The target was a bacterial FAS1 domain-containing protein.

Target sequence: MTDHSIELHDIVDTAVAAGAFTTLVAAVTAADLGAVLKGEGPFTVFAPSDDAFAKLPAGTVEDLIKPENKAKLTAILTLHVVSGKVMAADITQAMDAASVNGEALHIDPTDGVSVNGAKVTTADIDCTNGVIHVIDTVILPKA

Starting minibinder sequence: SRLRRRRPRRFFRNFIAFVLKRFGPGKTREEVREIYRRLMPEDIQERYPEIFEEVLEEYFEEMARRNQ

Modelled complex:
Amino acid sequence: MTDHSIELHDIVDTAVAAGAFTTLVAAVTAADLGAVLKGEGPFTVFAPSDDAFAKLPAGTVEDLIKPENKAKLTAILTLHVVSGKVMAADITQAMDAASVNGEALHIDPTDGVSVNGAKVTTADIDCTNGVIHVIDTVILPKA
Amino acid sequence: SRLRRRRPRRFFRNFIAFVLKRFGPGKTREEVREIYRRLMPEDIQERYPEIFEEVLEEYFEEMARRNQ
Repeated sequence: MTDHSIELHDIVDTAVAAGAFTTLVAAVTAADLGAVLKGEGPFTVFAPSDDAFAKLPAGTVEDLIKPENKAKLTAILTLHVVSGKVMAADITQAMDAASVNGEALHIDPTDGVSVNGAKVTTADIDCTNGVIHVIDTVILPKA
Repeated sequence: SRLRRRRPRRFFRNFIAFVLKRFGPGKTREEVREIYRRLMPEDIQERYPEIFEEVLEEYFEEMARRNQ
């Protein structure tokens, strides 16, 4: 019997420990959403990796984290958050899930899990207050 | 090993790279610290001050060696 156990952390601490979400953590801080994502939840977060953010046009991240763009940044970030715990096994057919920003996400398991076309590359990262699914593209609000 | 005892050195290295890429590669250590204080969650700053400083110094020393 091993003398240690795996200790879970909240969504923000888990993203920090993983090391590939530096842009996301900076954006969450700029939007003042850190305390929200450390709250009780449960939350499902579709977390774009640093590589996902790198696909955005040059200058986009820099503009979004300016104080004057906080509302736009908040809308983008809260689009990635669903209240409740949605595990990959729960996605048995295409479905819509309401994001925290109010806009629906279309989740499709047909060829691996995708969310508004963003591909889930790692699913079911368990956190004390929810679950993280890593996505390869930033989800943007409709027009 | 346990997540509590791991150092998130990769995260801080990526953050410094992010700062230099997005805000200018000519930033000084102190300018990176200023951006870090603004864009890093406060509890993470308080939890890992030694790791951040270690990684920051390592990063800048590596840059200096590459420019020789």

Every structure and every effect on binding described here came from a computational prediction, and none was measured.

The first round made two mutations in the starting binder, Phe23Leu and Asp43Pro. Phe23, in helix 1, had rested against target Ile65, while Asp43, in helix 3, had formed a salt bridge with target Lys38 close to the like charge of target Asp13. Predicted affinity decreased sharply. The variant could not be placed reliably on the target. Proline removes the charge and can distort a helix, and leucine offers less surface than phenylalanine, so either mutation could have been responsible.

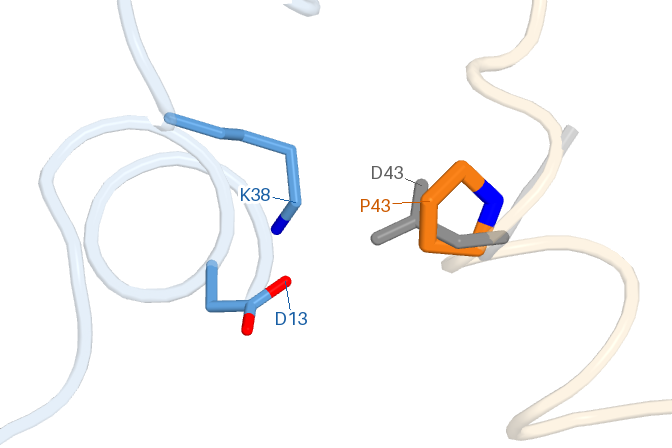
Asp43Pro is shown near target Asp13 and Lys38, with the old side chain in gray, the new one in orange and target residues in blue. Here and below, any dashes link polar atoms that lie close in one sampled model; only those that persist from model to model count as bonds in the text.

Round two returned to the starting design as its parent, meaning the best design so far, and introduced Arg22Ile. This helix 1 arginine had lain against target Val61 and Glu62, pairing with the glutamate's charge. The mutation was computed to be strongly unfavorable, and no dependable complex emerged. A short, branched hydrocarbon was probably a poor neighbor for the target's carboxylate.

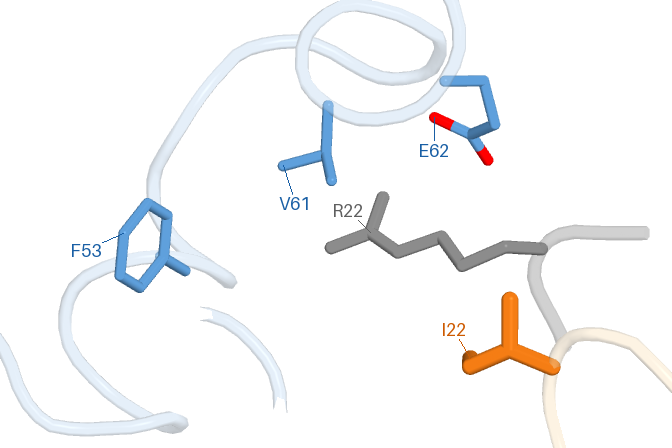
Arg22Ile is overlaid on the parent's pose beside target Phe53, Val61 and Glu62.

In round three, Tyr36Arg changed a helix 2 residue that had made no lasting contact with the target. Predicted affinity fell steeply, and the binder's position became uncertain. The interface contacts did not explain this, although the tyrosine may have supported the binder's own fold.

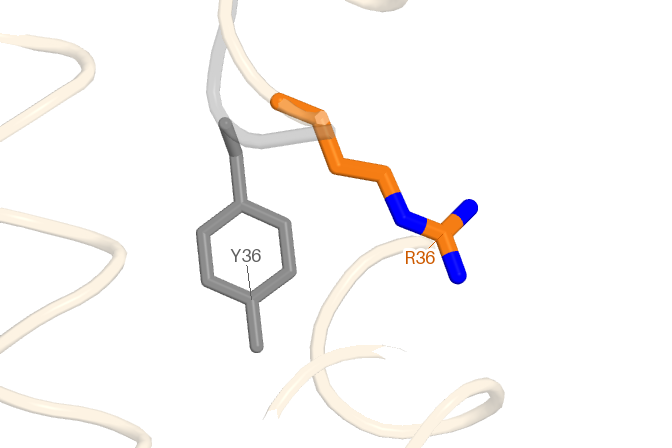
Tyr36Arg is shown with no target residue close enough to be drawn.

Round four tested Asp43Ala alone, at the position that had paired with target Lys38 and sat near target Asp13. The result was a large decrease in predicted affinity, with no well-defined binding mode. Alanine suits a helix and would relieve any repulsion from Asp13, so the loss suggested that the salt bridge, which proline had also removed, mattered more than that repulsion.

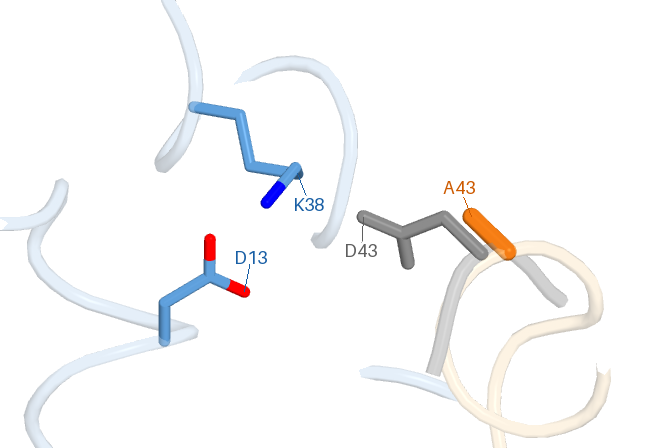
Asp43Ala is superimposed on the parent's pose near target Asp13 and Lys38.

Round five combined Pro8Ile and Arg22Asn, both in helix 1. Pro8 had lacked a steady partner on the target, whereas Arg22 had engaged target Val61 and Glu62. Predicted affinity increased greatly, and this variant became the parent. Ile8 only grazed target Val16, Asn22 lightly brushed target Val61 and Glu62, and binder Phe18 gained a contact with target Ile65. Replacing proline may have steadied the helix, while asparagine kept position 22 polar. Neither mutation was tested alone, so neither could be given the credit.

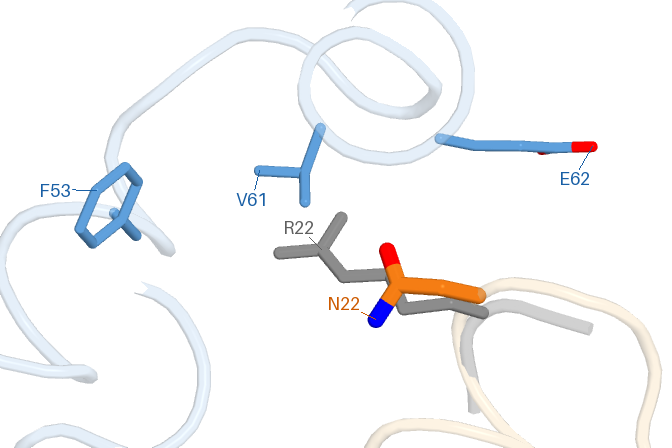
Arg22Asn is shown with target Phe53, Val61 and Glu62.

With both mutations carried forward, round six tried Asn22Trp where asparagine had just reached target Val61 and Glu62. This was computed to be highly unfavorable. The tryptophan settled against target Gly59 and Val61, and binder Phe18 lost its contact with target Ile65. Taken with the earlier isoleucine, the result suggested that this site beside an acidic residue was ill suited to hydrophobic bulk.

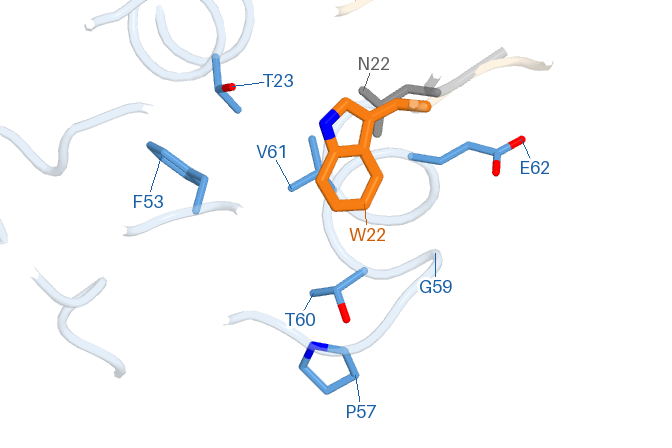
Asn22Trp is shown among target residues including Thr23, Phe53, Gly59, Val61 and Glu62.

Phe15His, in round seven, replaced a helix 1 ring that had leaned on target Thr22. Predicted affinity dropped markedly, and the binder had no convincing placement. Histidine is smaller and more polar than phenylalanine, so it probably covered the threonine's methyl group less well or weakened packing within the binder.

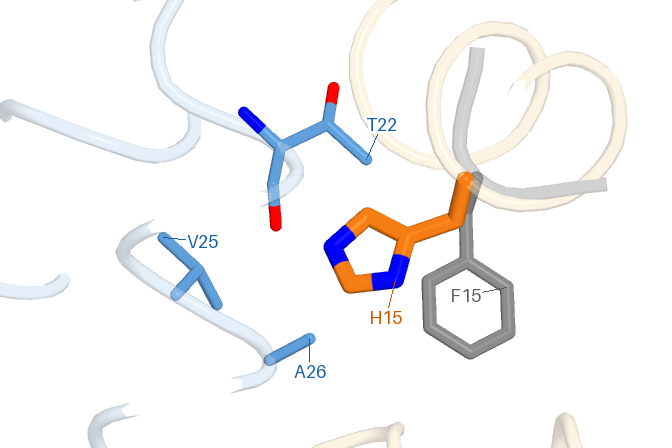
Phe15His is laid onto the parent's pose near target Thr22, Val25 and Ala26.

Round eight paired Phe18Tyr with Leu39Met. Phe18, in helix 1, had nestled among target Thr22, Thr23, Ala26, Val61 and Ile65. Leu39, in helix 2, had covered target Ala26 and Ala30 and made a backbone hydrogen bond to target Thr29. Together the mutations were computed to be very unfavorable, leaving no trustworthy arrangement to inspect. Both look conservative, but burying a tyrosine hydroxyl without a partner is costly, and methionine is more flexible than leucine. Either could have spoiled a close fit.

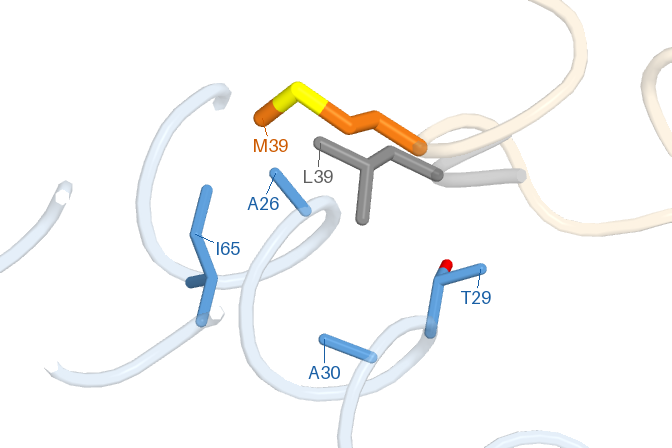
Leu39Met is shown beside target Ala26, Thr29, Ala30 and Ile65.

Two binder loop residues changed in round nine, through Leu3Val and Pro41Arg. Leu3 had made no consistent target contact, and Pro41 had sat against target Val25. A steep decrease in predicted affinity followed, and the complex was poorly defined. Exchanging a compact, rigid residue for a long, charged one beside a valine was a plausible cause, though the two effects could not be separated.

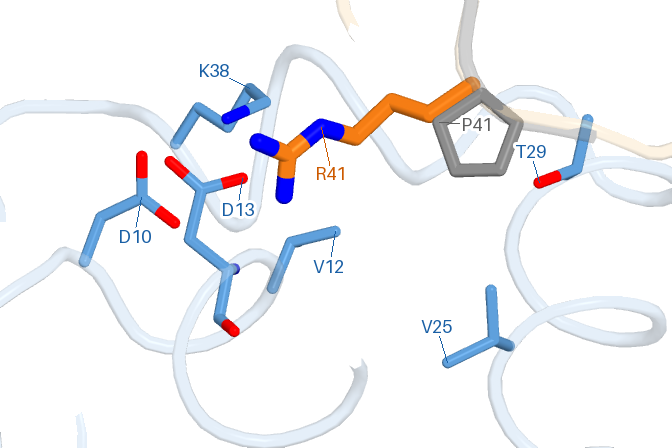
Pro41Arg is overlaid on the parent's pose near target residues including Val12, Asp13, Val25, Thr29 and Lys38.

Round ten introduced Leu3Gln and Phe15Gln. Of the original residues, only Phe15 had held a steady contact, with target Thr22. The pair was computed to be strongly unfavorable, and no reliable binding geometry was found. This echoed the histidine result and fitted a need for a nonpolar side chain at position 15, although Leu3Gln may have contributed.

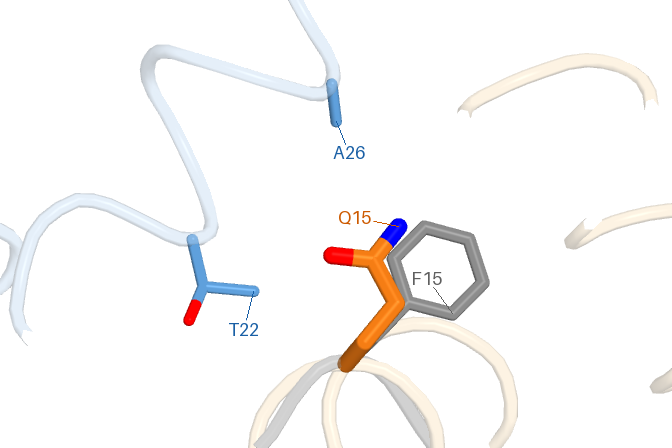
Phe15Gln is shown next to target Thr22 and Ala26.

In round eleven, Pro41Ser alone altered the loop between helices 2 and 3, where proline had met target Val25. Predicted affinity decreased substantially, and the binder could not be positioned with confidence. Serine is small, so crowding was an unlikely explanation. More probably, the proline ring both supplied a nonpolar contact and held the loop in shape.

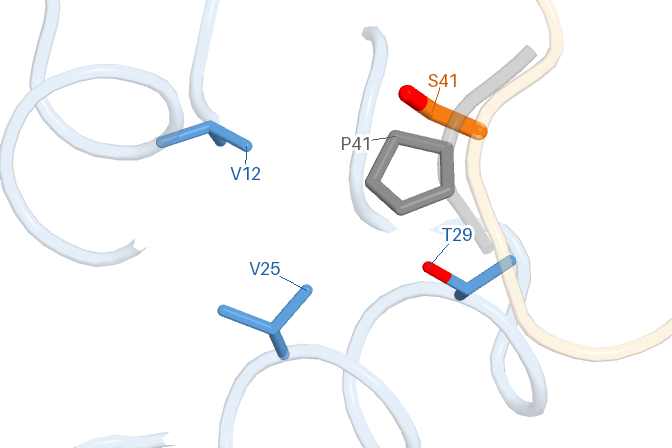
Pro41Ser is superimposed on the parent's pose with target Val12, Val25 and Thr29.

Round twelve made Ile8Tyr, at the helix 1 position that had skimmed target Val16. The mutation was computed to be markedly unfavorable. Tyrosine pressed more fully against Val16, and binder Asp43 gained packing against target Lys38. These added contacts did not account for the loss, a reminder that more contact need not mean higher predicted affinity.

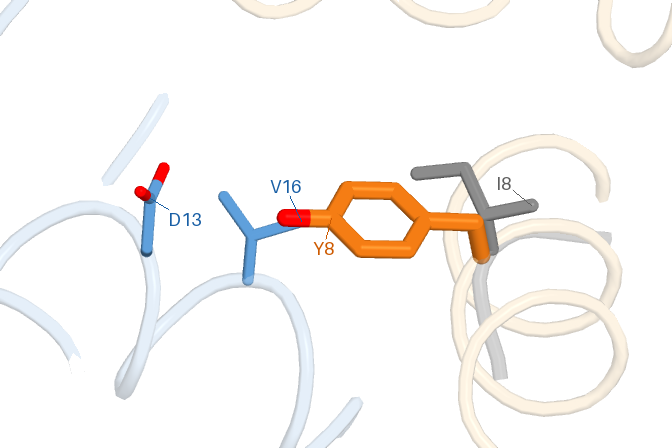
Ile8Tyr is shown near target Asp13 and Val16.

Lys27Leu and Pro41Ile came together in round thirteen. Both lay in binder loops, where Lys27 had had no regular target partner and Pro41 had touched target Val25. Predicted affinity fell by a wide margin. Leu27 likewise found no partner, while Ile41 met target Val12 and Thr29 instead of Val25. Binder Arg4, Asn22 and Asp43 gained packing against target His9, Glu62 and Lys38, respectively. The loop may have shifted without its proline, consistent with the other replacements at position 41, but an effect of Lys27Leu could not be excluded.

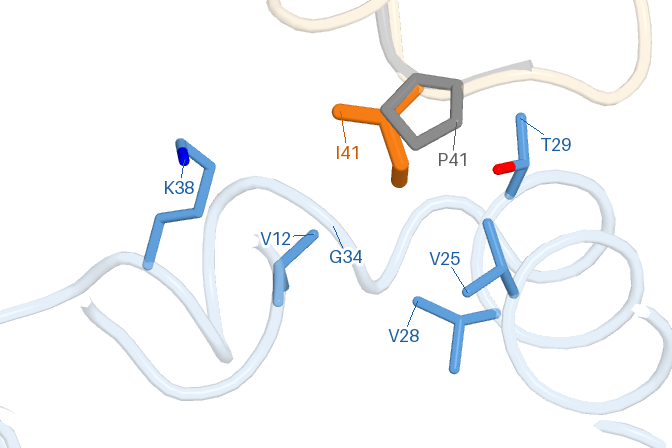
Pro41Ile is shown among target residues including Val12, Val25, Thr29 and Lys38.

Round fourteen brought in Arg10Trp and Leu39Trp. Arg10, in helix 1, had donated a hydrogen bond to the backbone of target Ala18, and Leu39 had contacted target Ala26, Thr29 and Ala30. The combination was computed to be highly unfavorable and gave no credible bound structure. Tryptophan may have been too large to lie against the target helix at position 39, or the arginine's hydrogen bond may have been missed.

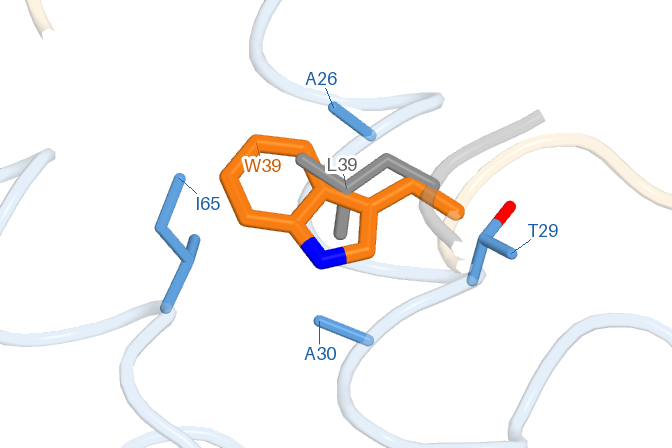
Leu39Trp is laid onto the parent's pose beside target Ala26, Thr29, Ala30 and Ile65.

Round fifteen, still built on the parent from round five, tested Asn22Lys. The asparagine had made only glancing contact with target Val61 and Glu62. Predicted affinity increased, and the mutation was kept. Lys22 lay against target Glu62 and binder Asp43 gained packing against target Lys38, although binder Phe18 lost target Ile65. A flexible, positively charged side chain probably complemented the glutamate better than asparagine had. The Phe18 contact had also vanished with Asn22Trp, so its loss alone was unlikely to explain that earlier result.

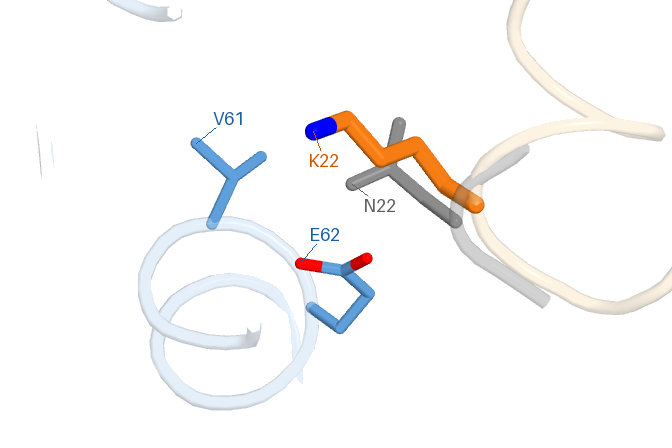
Asn22Lys is shown with target Val61 and Glu62.

In round sixteen, Ser1His changed the N-terminal residue of the new parent, where serine had made no stable target contact. The mutation was computed to be favorable and was retained. His1 only brushed target Glu7 and His9, but binder Leu3 now rested on target His9 and Val16, and binder Arg7 formed a hydrogen bond to the backbone of target Ala17. The benefit may therefore have been indirect, with the whole N-terminal segment settling onto the target.

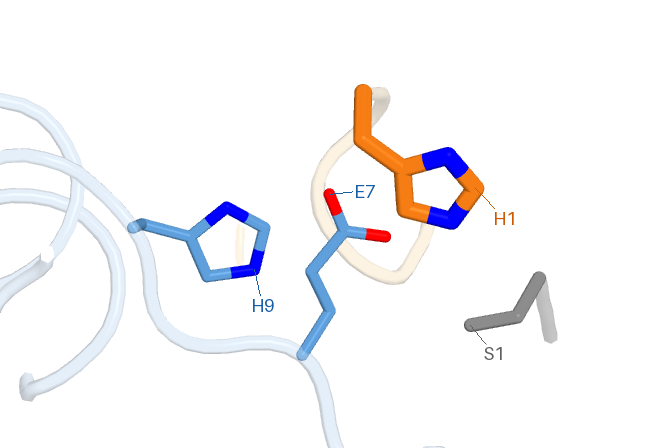
Ser1His is shown near target Glu7 and His9, with the old binder laid onto the new pose.

This variant was the best design overall. It carried Ser1His, Pro8Ile and Arg22Lys, the last reached by way of asparagine. Its interface was modelled with confidence, and its predicted affinity was far above that of the starting design.

Final sequence: HRLRRRRIRRFFRNFIAFVLKKFGPGKTREEVREIYRRLMPEDIQERYPEIFEEVLEEYFEEMARRNQ

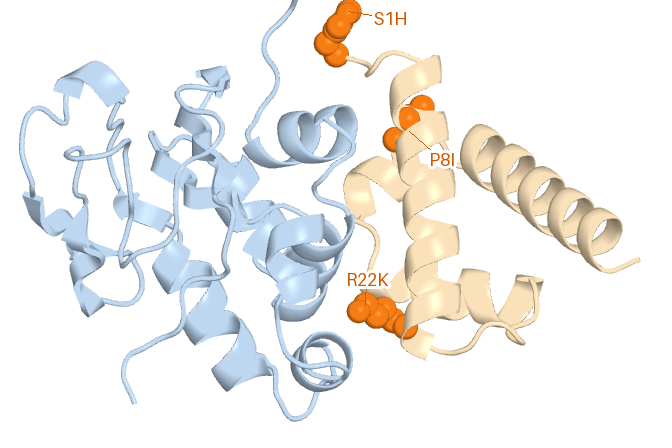
The whole final complex is shown with the target in pale blue, the binder in pale orange and the side chains that differ from the start as orange spheres.

Overall, the predictions favored a binder with a closely fitted nonpolar center. In helix 1, Phe11 covered target Val16 and Val25, Phe15 met target Thr22, Phe18 lay among target Thr22, Thr23, Ala26 and Val61, and Phe23 reached target Ile65. Binder Leu39 and Pro41 extended this surface over target Ala26, Ala30 and Val25. Single mutations supported phenylalanine at position 15 and proline at 41, whereas positions 18, 23 and 39 were changed only in double mutants and position 11 was never varied.

Around that center, the predictions favored complementary charges: lysine at binder position 22, which formed a salt bridge with target Glu62 in the final complex, and aspartate at 43 for target Lys38. Binder Arg47 also paired with target Asp13, while binder Arg7, Arg10, Asn14 and Arg38 made hydrogen bonds to the target backbone. Near the binder's N-terminus, histidine was preferred to serine at position 1, and isoleucine to tyrosine at 8. The changes to avoid, by these predictions, were hydrophobic residues at 22, polar ones at 15, loss of Pro41 or Asp43, and arginine in place of Tyr36, even though that tyrosine had no steady contact with the target.